# Tuning a minibinder against YtcD, one side chain at a time

The starting design is a 75-residue minibinder that lays two helices against its target, the putative HTH-type transcriptional regulator YtcD from Bacillota. None of these binders has been made or tested, so every structure and binding effect is a computed prediction.

Target sequence: MNKDIIEKFPNQRKRQKDFKCSIGFAMTVIGSKWRAIILWYILKNDPIRYGELKKSIPNISHKILSQELKTLEMDALIERIAYATIPPKVEYIPTDRGKSLENILTELCLWGKKYMNS

Starting binder sequence: SYIEEIEEIIRDAIRKVRRYIRFAIEVIKKAKRSGGDKEVIKRAIVSLKPAKKIIVHIINRAKEKIASVIERMLQ

A model of the two together, with the target as the first chain:
């Protein structure tokens, strides 16, 4: 455990313990099967409702989408906005931290497109 | 083209803002139909506070996206 690192990101010390390099740290944040994809769809379609997001990402289960949205919210990459109406409405938008990943994910998308069409 | 990108950003923002305006109108109409006293309508308006935040967000995001297109166009 590296105790000299000042915590700046949620669970930063735990994440640093598992990975010593900066790209490894980044993968603890966006490296799950669905998390980068979910964040990408929110960045491109914000504000977006849960149902719209579920429909936009084929083959993702309700359980996994809910878990990943909670993780993204706890990591302060997205904000969940709830209306106190009947019925209630919930929207997702990216935070400034979430938006800081937009160019990175765009470049990843462009890289993928090269090989998808080659 | 860059112009088509900007046009789509604006069109998307207008569509989204219109959706949230229509949602707000329906909430107020529902409150009015439910007896519509001053206090019920006030609570409906308060419950729509997040819609204002989201509309501001939509506008700011469109501005950010247009600025990004202009930066690429001028390179």
């Amino acid at each position: 455990m590296n105790k000299d690192i000042i915590e700046k990101f949620p669970n930063q010390r735990k994440r640093q313990k598992d990975f010593k390099c900066s790209i490894g740290f980044a993968m603890t944040v966006i490296g799950s099967k669905w998390r980068a994809i979910i964040l990408w769809y929110i960045l491109k379609n914000d504000p977006i409702r849960y149902g719209e997001l579920k429909k936009s990402i084929p083959n993702i289960s309700h359980k996994i989408l809910s878990q990943e949205l909670k993780t993204l919210e706890m990591d302060a990459l997205i904000e969940r906005i709830a209306y106190a109406t009947i019925p209630p409405k919930v929207e997702y938008i990216p935070t400034d931290r979430g938006k800081s990943l937009e160019n990175i994910l765009t470049e990843l998308c462009l890289w993928g497109k090269k090989y998808m069409n080659s | 083209s860059y112009i088509e990108e900007i046009e789509e950003i604006i069109r998307d923002a207008i569509r989204k803002v219109r959706r949230y305006i229509r949602f707000a109108i329906e909430v107020i109409k529902k409150a009015k139909r439910s007896g519509g006293d001053k206090e019920v309508i006030k609570r409906a308006i308060v419950s729509l506070k997040p819609a204002k935040k989201i509309i501001v967000h939509i506008i700011n995001r469109a501005k950010e996206k247009i600025a990004s297109v202009i930066e690429r166009m001028l390179q």

On the binder's first helix, Lys16 hydrogen-bonds to the backbone of target Asp46, Tyr20 hydrogen-bonds to target Glu91, and Phe23 rests against target Tyr83, Thr85 and Lys89. On the second helix, Pro50, Ile54 and Ile58 cover a largely nonpolar patch that includes target Pro47, Ile81 and Tyr83. Around them, binder Lys53, His57, Arg61 and Glu64 meet charged groups on the target.

Each design makes one replacement in the baseline, the best binder so far.

## Design 1: Lys65 to His

What happens when binder Lys65, late in the second helix, becomes histidine?

Prediction: The replacement is predicted to be neutral. Lysine only brushes target Leu43, Lys44 and Asp46, and histidine only brushes target Glu102, so there seems little to gain or lose. Lys65 stays.

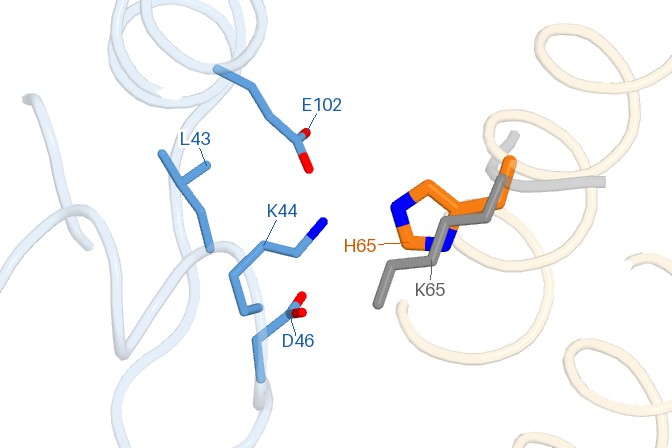
Lys65 to His, with the old side chain in gray, the new one in orange, and target Leu43, Lys44, Asp46 and Glu102 in blue. Throughout, dashed lines are the polar contacts of just the one model drawn; the discussion ignores those that don't recur across predictions.

## Design 2: His57 to Asn

Can the smaller polar asparagine stand in for binder His57 on the second helix?

Prediction: This design underperforms in silico. Histidine hydrogen-bonds to target Asp46 and lies against target Ile93. The asparagine variant yields no reliable pose, so its contacts cannot explain the result. The baseline keeps His57.

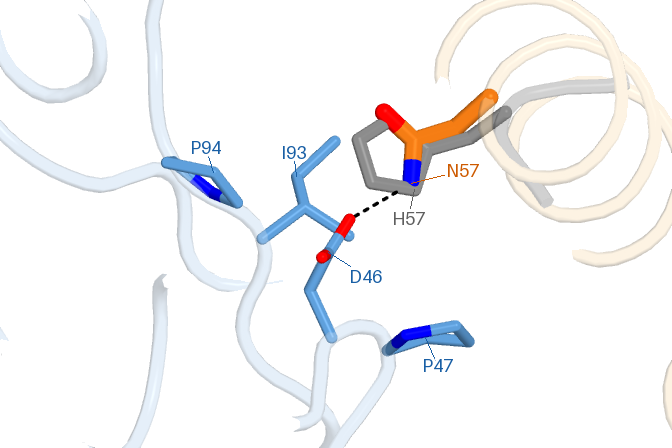
His57 to Asn, shown with target Asp46, Pro47, Ile93 and Pro94.

## Design 3: Ser47 to Asn

Binder Ser47 faces a target loop from the second helix. What does asparagine do here?

Prediction: It is predicted to improve binding. Serine hardly reaches target Tyr83, Ala84 and Thr85, whereas asparagine sits against Ala84 and hydrogen-bonds to its backbone. Loops often leave backbone groups free for a partner, and the longer amide probably bridges a gap that serine cannot. Binder Arg19 also ceases to sit near the like-charged target Arg49. Asn47 joins the baseline.

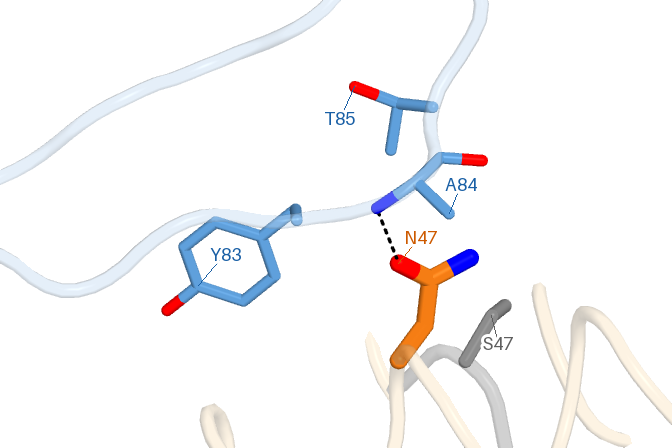
Ser47 to Asn beside target Tyr83, Ala84 and Thr85.

## Design 4: Val46 to Phe

Does it matter if the neighboring binder Val46 grows into phenylalanine?

Prediction: The change is predicted to be harmless, but brings no gain. Both side chains touch target Ala84, and the large ring finds no additional partner. Val46 remains.

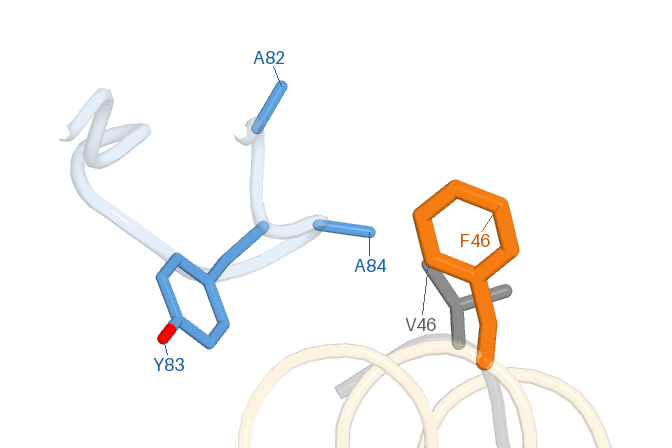
Val46 to Phe near target Ala82, Tyr83 and Ala84.

## Design 5: Asn47 to Tyr

How does tyrosine, which can also form hydrogen bonds, compare with binder Asn47?

Prediction: It is predicted to be strongly deleterious. Tyrosine leans on target Thr85 and gives up both the packing and the backbone bond at Ala84. Binder Phe23 also loses target Tyr83, and binder Arg19 again approaches target Arg49. The ring seems too bulky for the spot the amide fits, and Asn47 is retained.

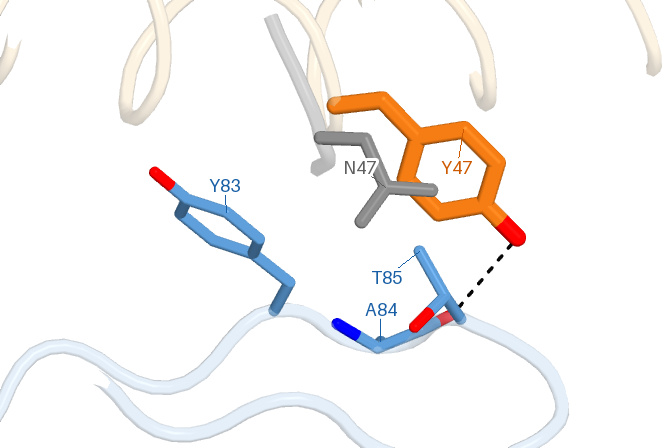
Asn47 to Tyr, with target Tyr83, Ala84 and Thr85.

## Design 6: Arg19 to Lys

What if binder Arg19, on the first helix, becomes lysine and keeps its positive charge?

Prediction: The effect is predicted to be neutral. Arg19 forms a salt bridge with target Glu52 in the starting design, but has no consistent partner in the current baseline. Lysine finds none either, and Arg19 stays.

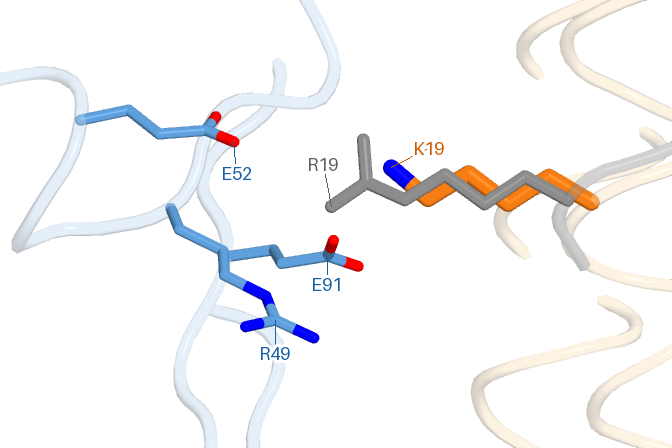
Arg19 to Lys, shown with target Arg49, Glu52 and Glu91.

## Design 7: Ile58 to Val

What follows from trimming binder Ile58, on the second helix, to valine?

Prediction: Removing one carbon is predicted to be harmless. Both branched side chains rest on target Pro47, which suggests that the shorter one suffices. With nothing gained, the baseline keeps Ile58.

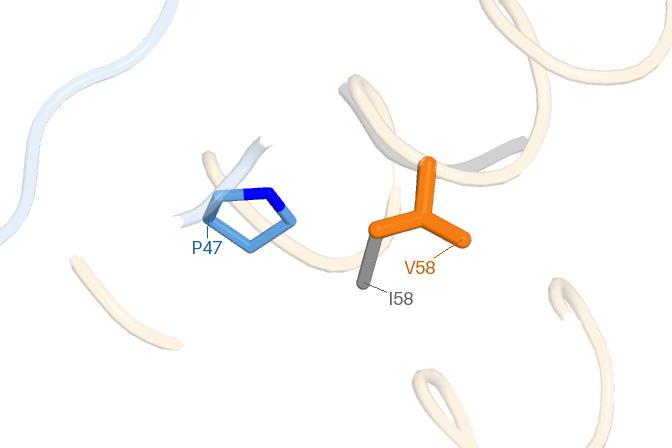
Ile58 to Val beside target Pro47.

## Design 8: Ile54 to Met

Binder Ile54 lies in the middle of the interface. How does flexible methionine fare there?

Prediction: The two perform about equally in silico. Methionine keeps the contacts with target Pro47 and Ile81, and trades Tyr83 and Glu91 for Ile93. One arrangement of nonpolar packing apparently serves as well as the other, so Ile54 stays.

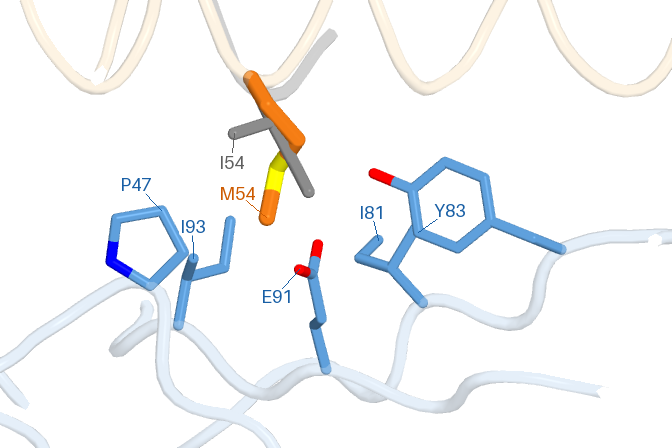
Ile54 to Met among target Pro47, Ile81, Tyr83, Glu91 and Ile93.

## Design 9: Pro50 to Ile

What comes of replacing binder Pro50, within the second helix, with isoleucine?

Prediction: The replacement is predicted to be beneficial. In the baseline, proline touches only target Tyr83, while isoleucine reaches both Tyr83 and Ile81, although binder Ile54 lets go of Ile81. The larger side chain may cover this hydrophobic patch better. Isoleucine also has the backbone NH that proline lacks, which could steady the helix. Ile50 is carried forward with Asn47.

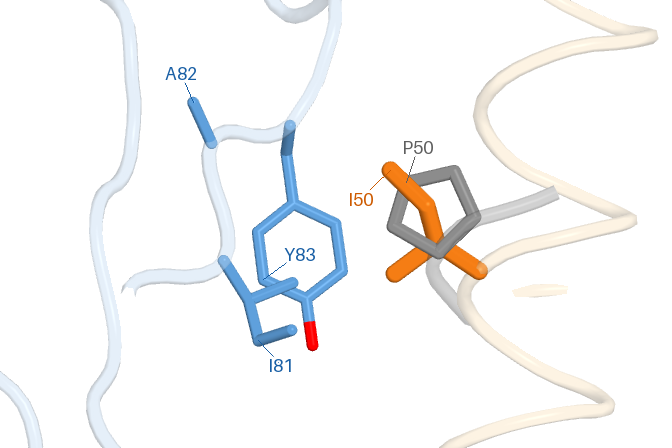
Pro50 to Ile, with target Ile81, Ala82 and Tyr83.

## Design 10: Asn47 to Trp

With Ile50 in place, what does tryptophan do in place of binder Asn47?

Prediction: It is predicted to impair binding severely. The indole lies against target Tyr83 and Ala84, but the backbone hydrogen bond disappears. Binder Arg43 and Val46 lose Ala84, and binder Tyr20 stops packing against target Glu91. Meanwhile, binder Lys16 gains a bond to the backbone of target Asn45, and binder Arg19 pairs with target Glu52 while nearing the like-charged Arg49. Such widespread changes suggest that the bulk shifts how the binder sits. Asn47 stays.

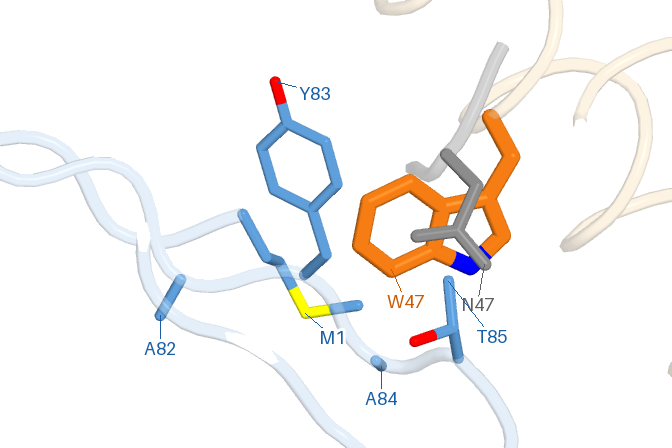
Asn47 to Trp, shown with target Met1, Ala82, Tyr83, Ala84 and Thr85.

## Design 11: Phe23 to Met

Can methionine do the job of binder Phe23 on the first helix?

Prediction: The swap is predicted to be harmful. Phenylalanine spans target Tyr83 and Thr85, but methionine reaches only Tyr83. Binder Ile54 regains target Ile81, which apparently does not make up for the missing ring. Phe23 is kept.

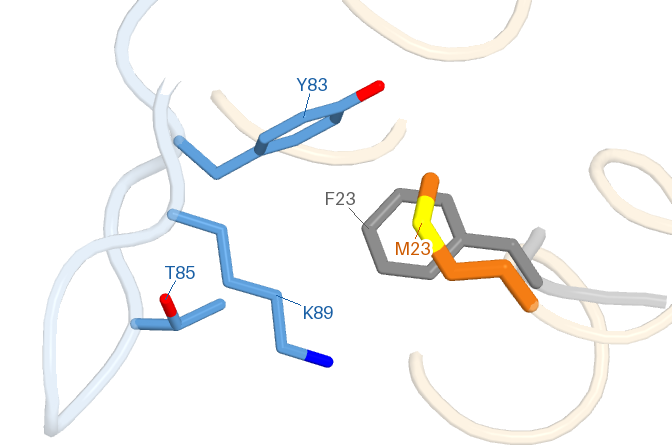
Phe23 to Met near target Tyr83, Thr85 and Lys89.

## Design 12: Val46 to Ile

What does one extra carbon do when binder Val46 becomes isoleucine?

Prediction: It is predicted to be neutral. Like valine and phenylalanine, isoleucine touches only target Ala84, whose small side chain probably offers little more to cover. The baseline is unchanged.

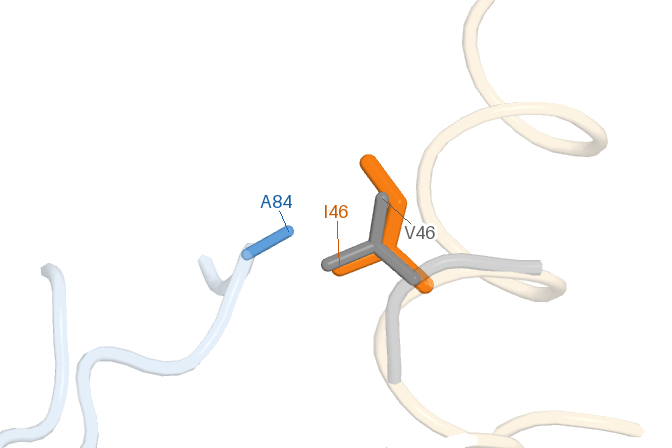
Val46 to Ile beside target Ala84.

## Design 13: Arg43 to Ile

Binder Arg43 sits one helical turn before Asn47. How does nonpolar isoleucine compare?

Prediction: Isoleucine underperforms in silico. Both residues contact target Ala84, so the local contacts do not explain the difference. Binder Ile50 does lose target Ile81, hinting at a shift further along the helix. Arg43 remains.

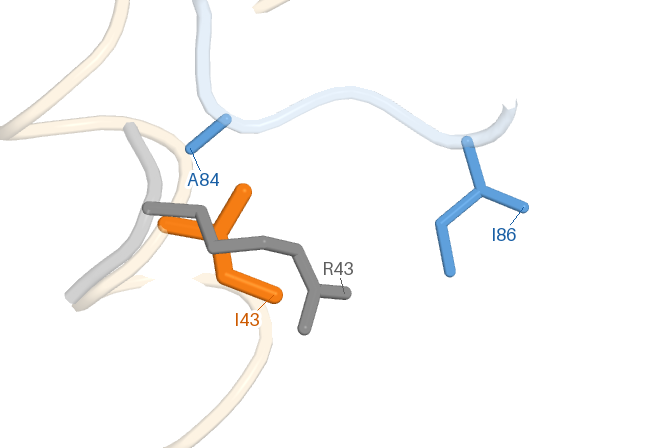
Arg43 to Ile, with target Ala84 and Ile86.

## Design 14: Phe23 to Leu

What if binder Phe23 becomes leucine, a branched hydrophobic residue?

Prediction: This is predicted to be very harmful. Like methionine, leucine keeps target Tyr83 and loses Thr85, so a broad ring seems necessary to span both. Binder Asn47 gains contact with Tyr83, and binder Arg19 pairs with target Glu52 while approaching the positive Arg49. These contacts do not clearly explain why leucine costs more than methionine. Phe23 stays.

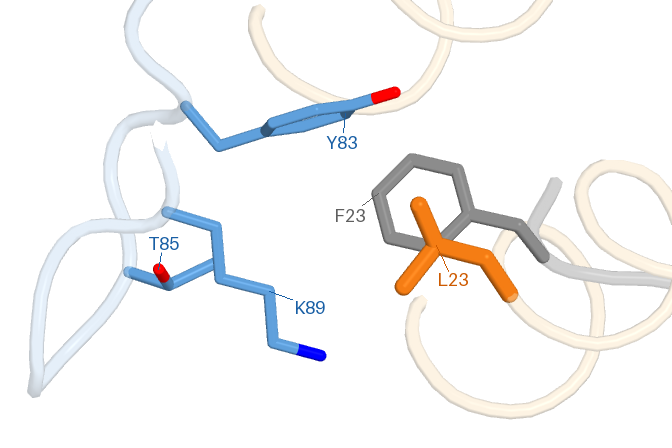
Phe23 to Leu near target Tyr83, Thr85 and Lys89.

## Design 15: Arg61 to Asp

What happens when binder Arg61, on the second helix, reverses its charge by becoming aspartate?

Prediction: The reversal is predicted to be deleterious. Arginine forms salt bridges with target Asp46 and Glu102, hydrogen-bonds to the backbone of Leu43 and lies along Lys99. Aspartate pairs with Lys99 but places its negative charge near Asp46, and binder Ile58 loses target Pro47. One new salt bridge seems a poor trade for that network, and Arg61 is retained.

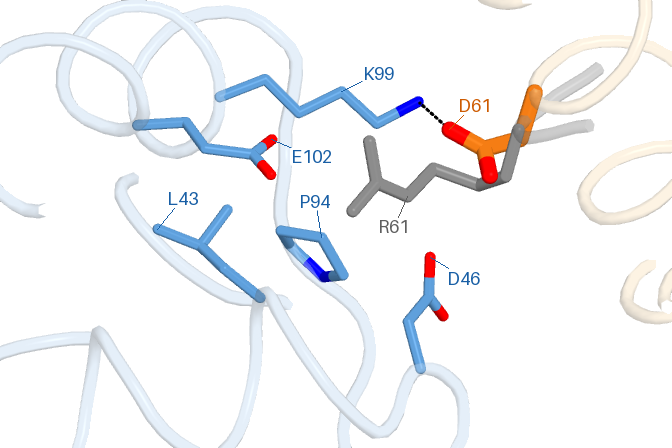
Arg61 to Asp among target Leu43, Asp46, Pro94, Lys99 and Glu102.

## Design 16: His57 to Asn

How does replacing binder His57 with asparagine fare now that the baseline carries Asn47 and Ile50?

Prediction: It is again predicted to impair binding. Asparagine preserves the hydrogen bond to target Asp46 but loses the packing against Ile93, and binder Arg61 comes near the like charge of target Lys99. Histidine probably suits this site because its ring bonds and packs at once. His57 stays.

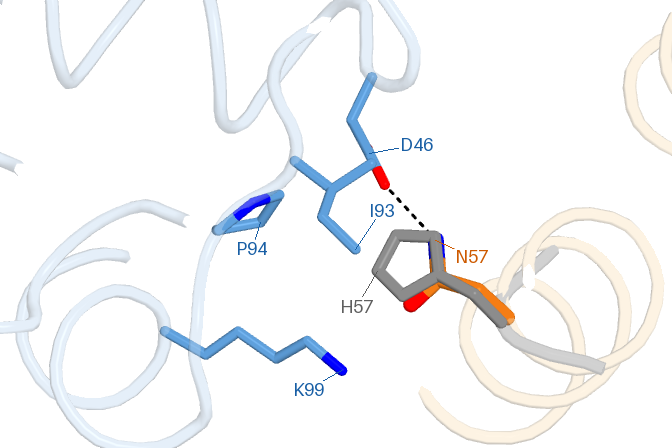
His57 to Asn, shown with target Asp46, Ile93, Pro94 and Lys99.

## The final design and what YtcD asks of a binder

The best binder is design 9, which combines Ser47 to Asn with Pro50 to Ile and far outperforms the starting design in silico.

Final binder sequence: SYIEEIEEIIRDAIRKVRRYIRFAIEVIKKAKRSGGDKEVIKRAIVNLKIAKKIIVHIINRAKEKIASVIERMLQ

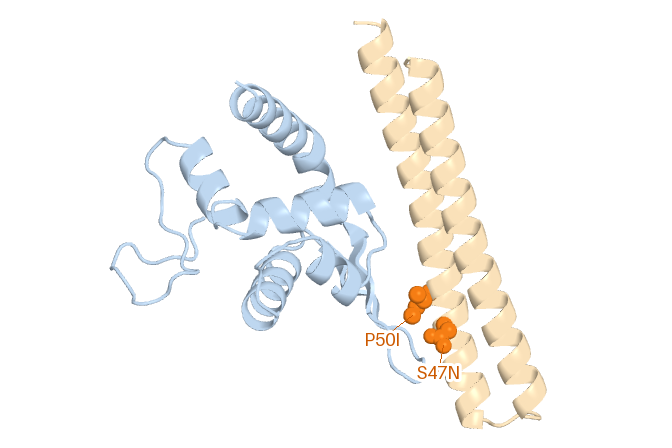
The final complex, with the target in pale blue, the binder in pale orange, and binder Asn47 and Ile50 as orange spheres.

At the target loop from Tyr83 to Thr85, the predictions favor a compact amide at binder position 47, bonding to the Ala84 backbone, and an aromatic ring at position 23. Nearby, they prefer arginine to isoleucine at binder position 43, for unclear reasons.

Over target Pro47, Ile81 and Tyr83, they favor nonpolar side chains, with isoleucine ahead of proline at binder position 50. Binder positions 46, 54 and 58 accept the hydrophobic alternatives tried, without gain.

Around target Asp46, they favor side chains that make several kinds of contact, namely binder His57 and Arg61. Binder Lys16, Tyr20, Lys53 and Glu64 keep their polar links to target Asp46, Glu91, Glu79 and Lys99, respectively, though no replacement probes their importance.

The changes to avoid, according to the predictions, are asparagine at binder position 57, aspartate at 61, methionine at 23, isoleucine at 43 and, above all, leucine at 23 or a bulky aromatic at 47.